Student: The target is L-rhamnose mutarotase from Rhodobacterales, and the site spans helices, strands, a proline-rich loop and the C-terminal tail.

Its sequence is: MIRRAWAMQLKPGCEAAYKAAHDAIWPEMLALMQQSGVMRFDIFRHGLTLFAVQDRIGAPPDAPPDPVMRRWWAHMAPLMETHPDNRPIQTELDLMFRFDASTKDKPHDHSQF

The starting minibinder, 74 residues with two helices and a closing loop, is: MPLTPEEQEEYDELYDVILEQVRDKLRESKDGSFTRRKARANFRQLLRDARRNILKARAAREAGLAGKNDYGFI

Backbone model:
């Protein structure tokens, strides 16, 4: 499991619209995230700064962005600071601490589950 | 479509990660909402997606498009 965290920036007055867009996130976007290996994805906000934490199975595929992702970027670009191709500007966050409560007992029967 | 030896090693590492993730989800389901049958189905789907992503990366390399992704999403 690979964890990544980054910050993004909203334009002034776009807080509610950003939340509303994600409340109505496209089913195609949910499918793309799952297929690409995203297992957990949380976005937090303080002021105009967004903080994302994502857990993935494996690295993202080393390939150009999916057309669905490009459409999503274009849809969201009016609300936030982006590169010229509408990709959100992302500032990587360093992990400073992690605690996972251990669950040591695993299935031991002949099946994998 | 066979994987190269390097791709197979990547797949085998993902296999172990996916297995552990699905086992953890099954153990954490105290109310039984995530059954063993659902775990097997979820495991197979995640393996199919992992293989698909490996092959997507291969196609990008063969097309000279590698190193251009940013799936930091949304």

How is each candidate judged?

Tutor: All structures and outcomes here are computed, with nothing measured in a lab. Each candidate is built from the incumbent, the best design so far, and compared with it.

Student: What does V17R+L46Q+R52L do?

Tutor: Binder Val17 grazes target Met1, while Leu46 rests on target Met39 and Ile57, and Arg52 on target Gln35. Predicted affinity is much lower, and no reliable pose emerges. Putting a polar glutamine at a hydrophobic contact may be costly, but no substitution is isolated.

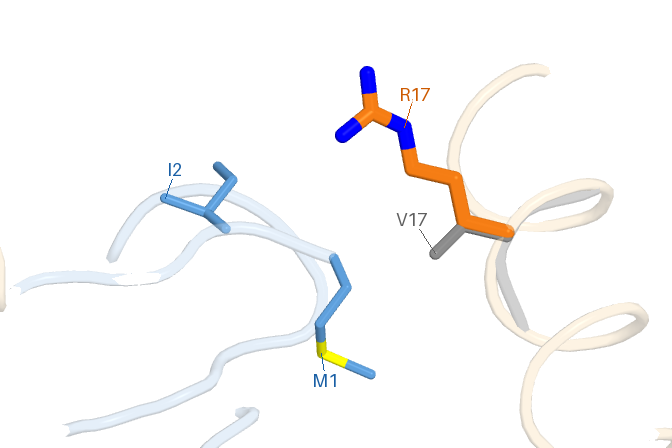
V17R near target Met1 and Ile2, overlaid on the earlier pose, with the old side chain gray, the new one orange and target residues blue. Dashes in these pictures mark polar contacts in a single prediction; the discussion ignores those that don't recur across predictions.

Student: And K56I?

Tutor: Lys56, on the binder's second helix, lies against target Pro61 and Ala63. This substitution is predicted to impair binding severely, leaving the binder's placement uncertain. A short, branched side chain may fit this loop less well than flexible lysine.

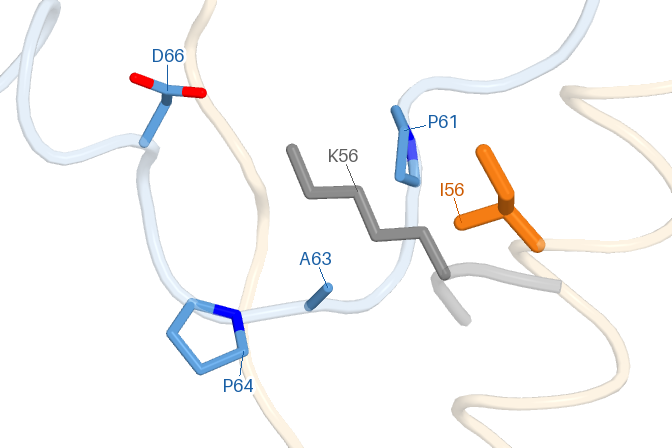
K56I beside target Pro61, Ala63, Pro64 and Asp66.

Student: What about L14Y+R23M+I74V?

Tutor: Binder Leu14 touches target Ile57; Arg23 hydrogen-bonds to the target's Gln112 backbone and touches its Phe113; Ile74 nestles among target His22, Met33, Phe41 and Trp72. The trio is expected to reduce affinity greatly. With no dependable pose, a lost hydrogen bond and an underfilled pocket are only possibilities.

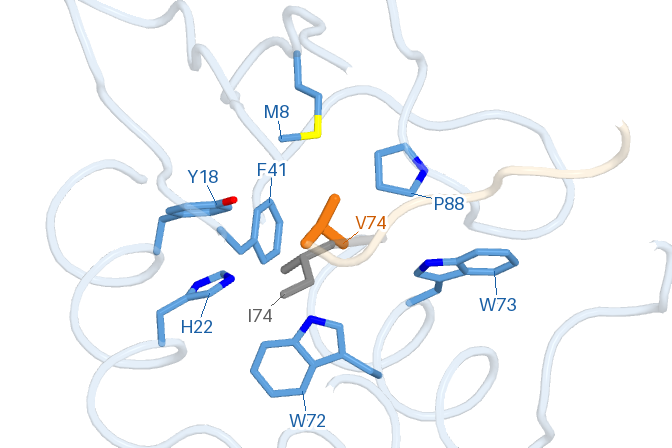
I74V among target His22, Phe41, Trp72 and their neighbors.

Student: How does D49Y fare?

Tutor: Asp49, on the binder's second helix, touches target Gln35. Predicted affinity is higher, making this the incumbent. Tyr49 reaches both Gln34 and Gln35 of the target, probably because a ring offers more packing surface. Binder Arg52 now hydrogen-bonds to that Gln35, and Phe73 gains contact with target Leu32.

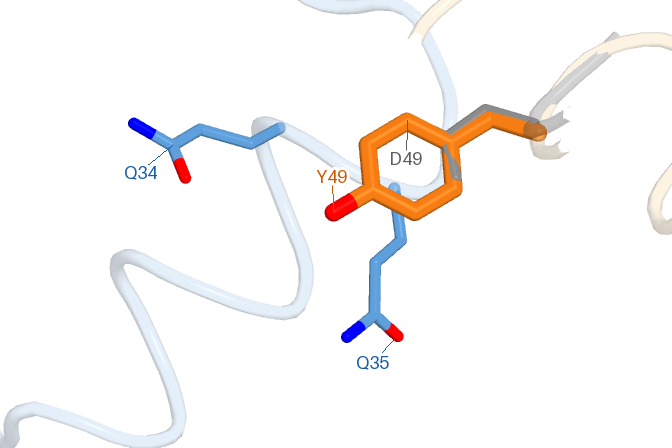
D49Y beside target Gln34 and Gln35.

Student: What happens with L65K?

Tutor: Leu65, in the binder's closing loop, rests on target Pro64. The substitution is predicted to be harmful. Lysine touches the same proline, so the contacts leave the result unexplained.

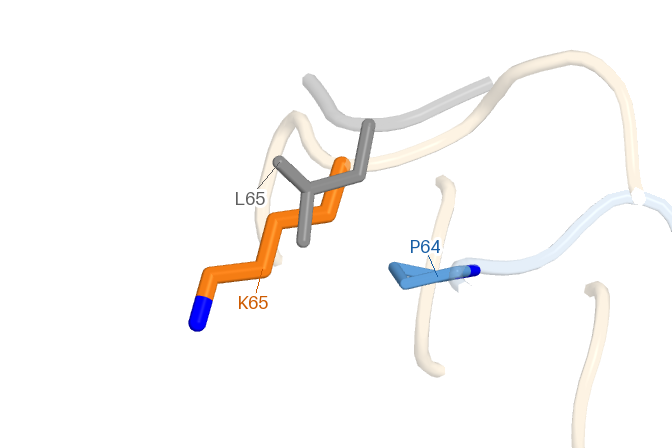
L65K beside target Pro64.

Student: And N69H, in the same loop?

Tutor: Binder Asn69 hydrogen-bonds to the backbone of target Pro61. Predicted affinity is about unchanged, and the incumbent stays. Histidine instead lies against target Ala63 and Pro64, perhaps trading the bond for packing of similar worth.

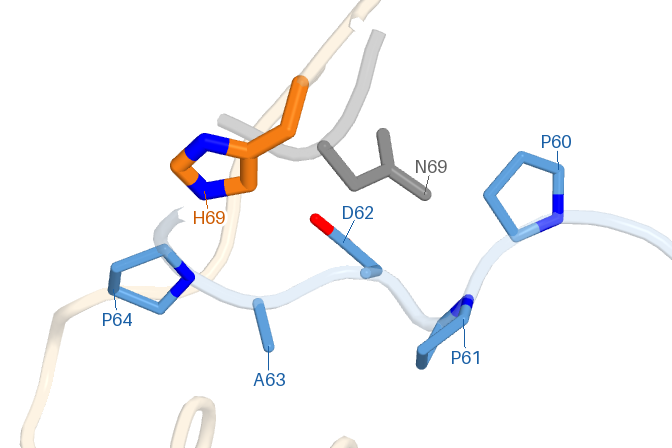
N69H along target Pro60 through Pro64.

Student: What does V22T+K56R+L65K do?

Tutor: Binder Val22 touches target Phe113, while Lys56 and Leu65 meet the target's Pro61, Ala63 and Pro64. Together these are predicted to impair binding badly, with no trustworthy pose. L65K was unfavorable alone, but the shares of the other substitutions are unknown.

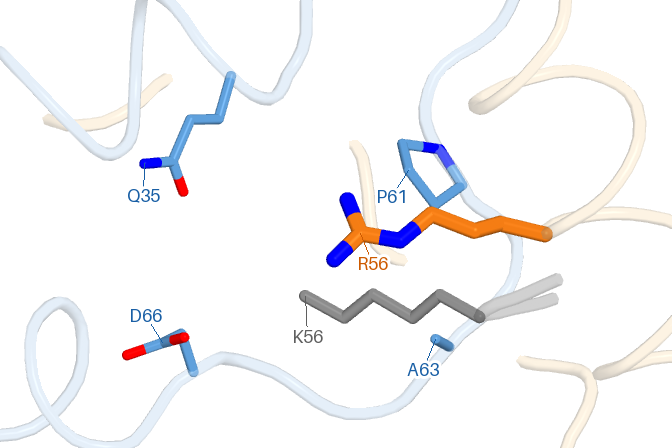
K56R near target Gln35, Pro61, Ala63 and Asp66.

Student: How about Y15I+L26P+R52K?

Tutor: Binder Tyr15 and Arg52 hydrogen-bond to target Gln112 and Gln35 respectively, and Leu26 touches target Phe113. Predicted affinity is far lower, and the complex cannot be placed reliably. Proline may disrupt the first helix, though any of these substitutions could contribute.

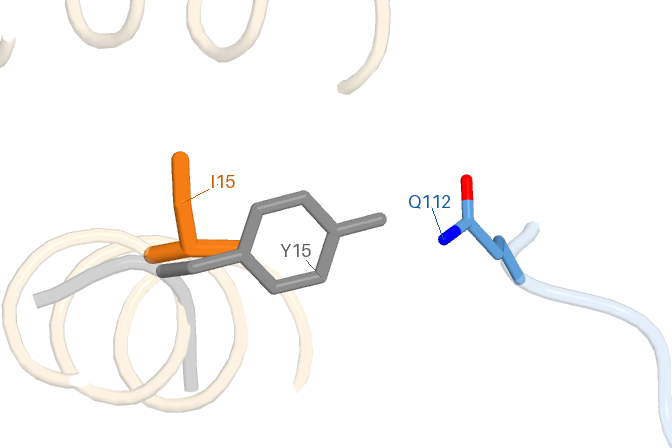
Y15I near target Gln112, overlaid on the earlier pose.

Student: What comes of M1Q+L14G+N69H?

Tutor: The binder's Met1 has no lasting contact, Leu14 touches target Ile57, and Asn69 bonds to the target's Pro61 backbone. This candidate is expected to enhance affinity and becomes the incumbent. The pose shifts: Gln1 stays free, Gly14 only brushes target Met1 and Ile57, and His69 meets target Asp62. Binder Glu10 gains a hydrogen bond to the target's Gly58 backbone, and Asp12 reaches target His108. Removing leucine's bulk may let the helix resettle, but that substitution is not isolated.

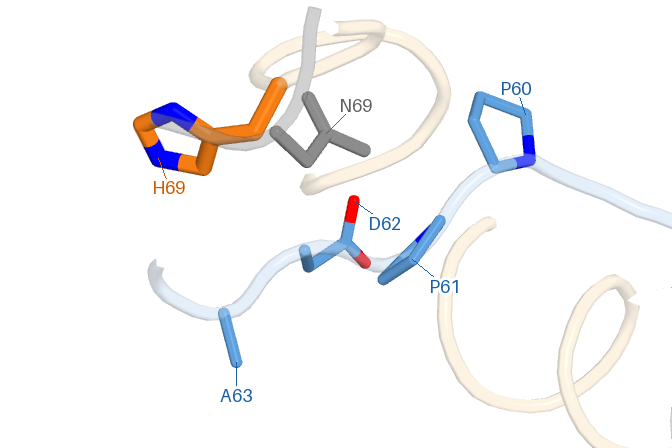
N69H beside target Pro60, Pro61, Asp62 and Ala63.

Student: And Y15R?

Tutor: Binder Tyr15 now lies against target His108 and hydrogen-bonds to target Gln112. The swap is predicted to be harmless, though it is not kept. Arginine just skims target His110, and binder Asp12 loses its hold on target His108, suggesting these tail contacts contribute little.

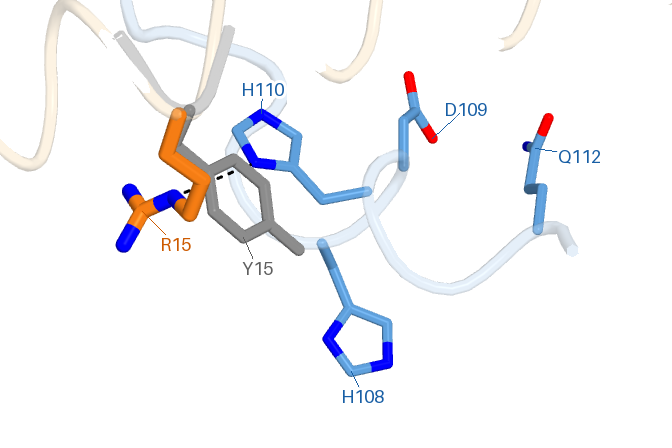
Y15R near target His108, Asp109, His110 and Gln112.

Student: What about Y15H+Q21E+A66N?

Tutor: Tyr15 has those same contacts, binder Gln21 hydrogen-bonds to the target's Met39 backbone, and binder Ala66 has no stable partner. The set is predicted to be very harmful. His15 makes no lasting contact, while Glu21 and Asn66 merely graze target Met39 and Asp62 respectively. Since tyrosine proved replaceable, I suspect the loss of glutamine's hydrogen-bond donor, without proof.

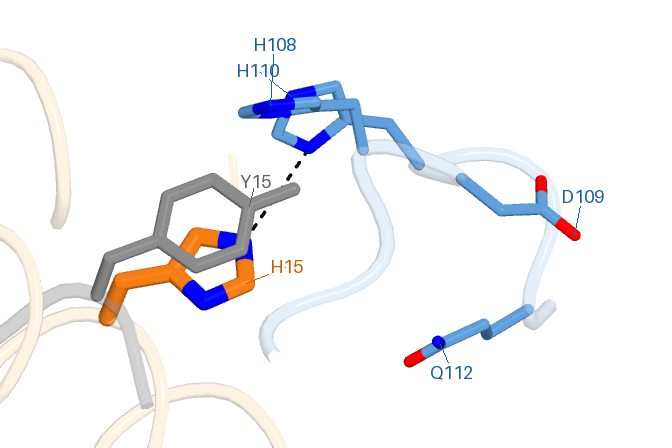
Y15H near target His108, Asp109, His110 and Gln112.

Student: How does E13H+Y15H+I54Q fare?

Tutor: Binder Glu13 bonds to the target's Met1 backbone and forms a salt bridge with its Arg98, though close to its like-charged Asp100. Tyr15 meets the tail, and Ile54 touches target Ile57. These substitutions are expected to reduce affinity sharply, and no credible pose results. Both charge pairing and hydrophobic packing may suffer; Y15H also remains a suspect.

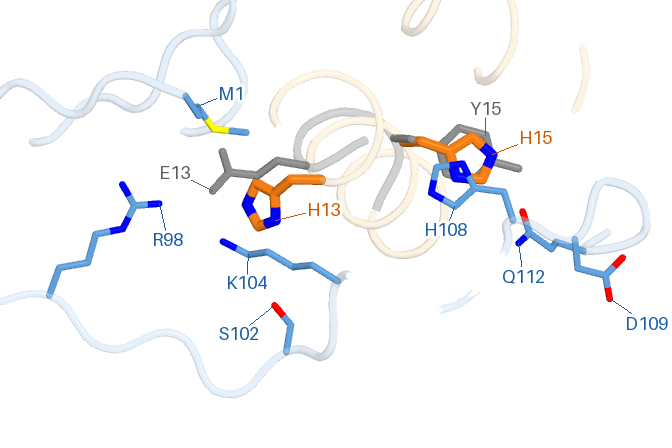
E13H and Y15H near target Met1, Arg98, His108 and Gln112, overlaid on the earlier pose.

Student: And D12Y?

Tutor: Binder Asp12 rests against target His108. Predicted affinity is much lower. Tyrosine finds no steady partner, and the pose shifts, costing binder Glu10 and Glu13 their hydrogen bonds to the target backbone. That rearrangement probably matters more than the histidine contact, which Y15R lost without penalty.

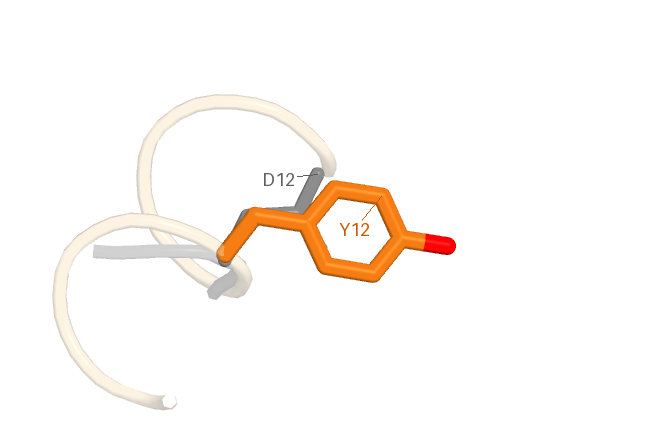
D12Y with the old binder overlaid on the new pose and no target residue near enough to draw.

Student: What does N42Q+R52H+L65K do?

Tutor: Binder Asn42 has no regular contact, Arg52 now only brushes target Gln35, and Leu65 lies against target Asp62. The combination is predicted to improve binding and becomes the incumbent. Gln42 grazes target Gln34, His52 is free, and Lys65 forms a backbone-to-backbone hydrogen bond with target Asp62. Binder Lys56 and Ala60 also settle onto target Pro61. L65K was unfavorable earlier, so its effect may depend on the shifted pose, or its companions may supply the gain.

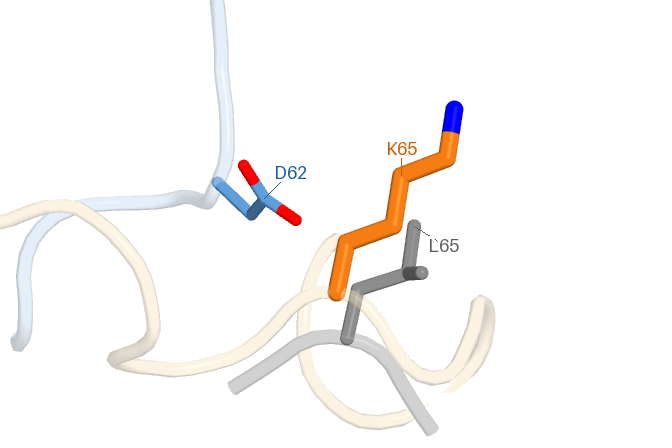
L65K beside target Asp62.

Student: How about L46I+Y49F+A66K?

Tutor: Binder Leu46 touches target Gln34, Tyr49 covers target Gln34 and Gln35, and Ala66 skims target Pro60. Here predicted affinity is lower. Ile46 and Phe49 keep those partners, Ile46 adds target Met39, and Lys66 brushes target Asp62. Binder Lys65 loses its backbone bond and Ala60 its proline contact, which may explain the decline.

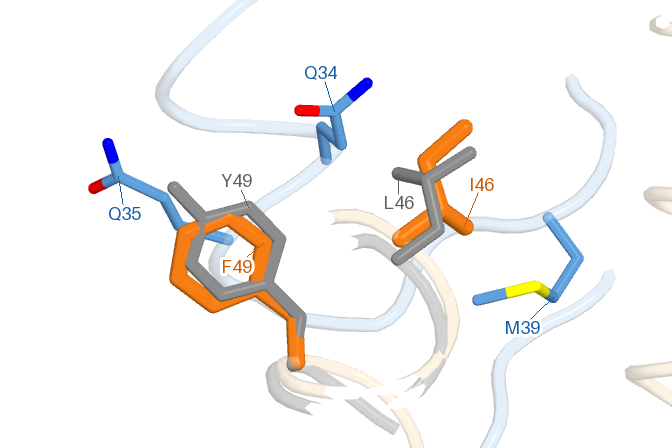
Y49F and L46I beside target Gln34, Gln35 and Met39.

Student: And A57M+K68M+Y71R?

Tutor: Binder Ala57 touches target Gly58 and Ala59, and Lys68 grazes target Asp62. Tyr71 sits among target Pro65, Met69, Trp73 and Arg87, bonding to the target's Ala63 backbone. The candidate is predicted to impair binding. Met57 keeps its partners and Met68 only skims the loop. Arg71 retains target Trp73 but loses the other packing and the Ala63 bond, and brings positive charge near target Arg87. That is a plausible cause, though not isolated.

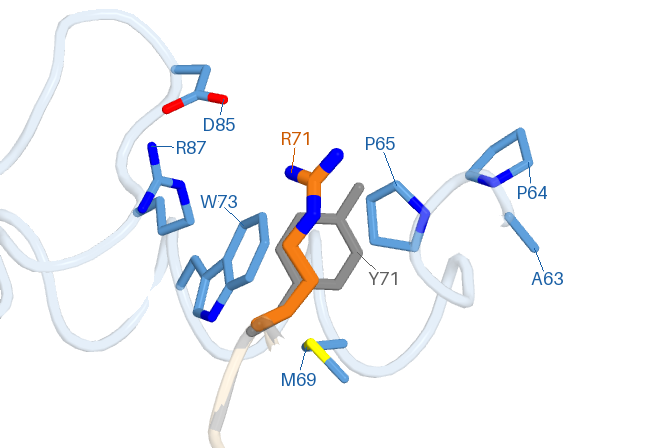
Y71R among target Ala63, Pro65, Met69, Trp73 and Arg87.

Student: Which design is best overall?

Tutor: The incumbent carrying M1Q+L14G+N42Q+D49Y+R52H+L65K+N69H. Its predicted affinity is far higher than the starting design's, and its interface is modelled with confidence.

Its sequence is: QPLTPEEQEEYDEGYDVILEQVRDKLRESKDGSFTRRKARAQFRQLLRYARHNILKARAAREAGKAGKHDYGFI

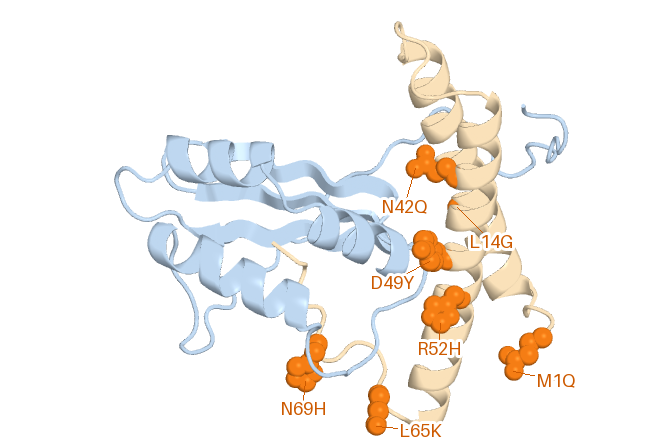
The final complex, target pale blue and binder pale orange, with side chains that differ from the start as orange spheres.

Student: So what does this target want from a binder?

Tutor: On the binder's first helix, the predictions favor polar Glu10, Glu13 and Gln21 bonding to the target backbone, with aspartate rather than tyrosine at position 12. Binder Leu19, Val22 and Phe43 give target Phe113 a hydrophobic seat. On the second helix, they favor tyrosine at 49 against target Gln34 and Gln35, hydrophobic Ile54 against target Ile57, and lysine at 56 beside target Pro61.

The binder's closing loop makes backbone bonds with the target's proline-rich loop, pairs Asp70 with target Arg4 and Arg56, and sets Tyr71, Phe73 and Ile74 against largely aromatic and hydrophobic residues. Many of these roles rest on modelled contacts alone.

The clearest substitutions to avoid are K56I and D12Y. Combined candidates also caution against proline within a helix, polar replacements at hydrophobic contacts, and positive charge beside target Arg87.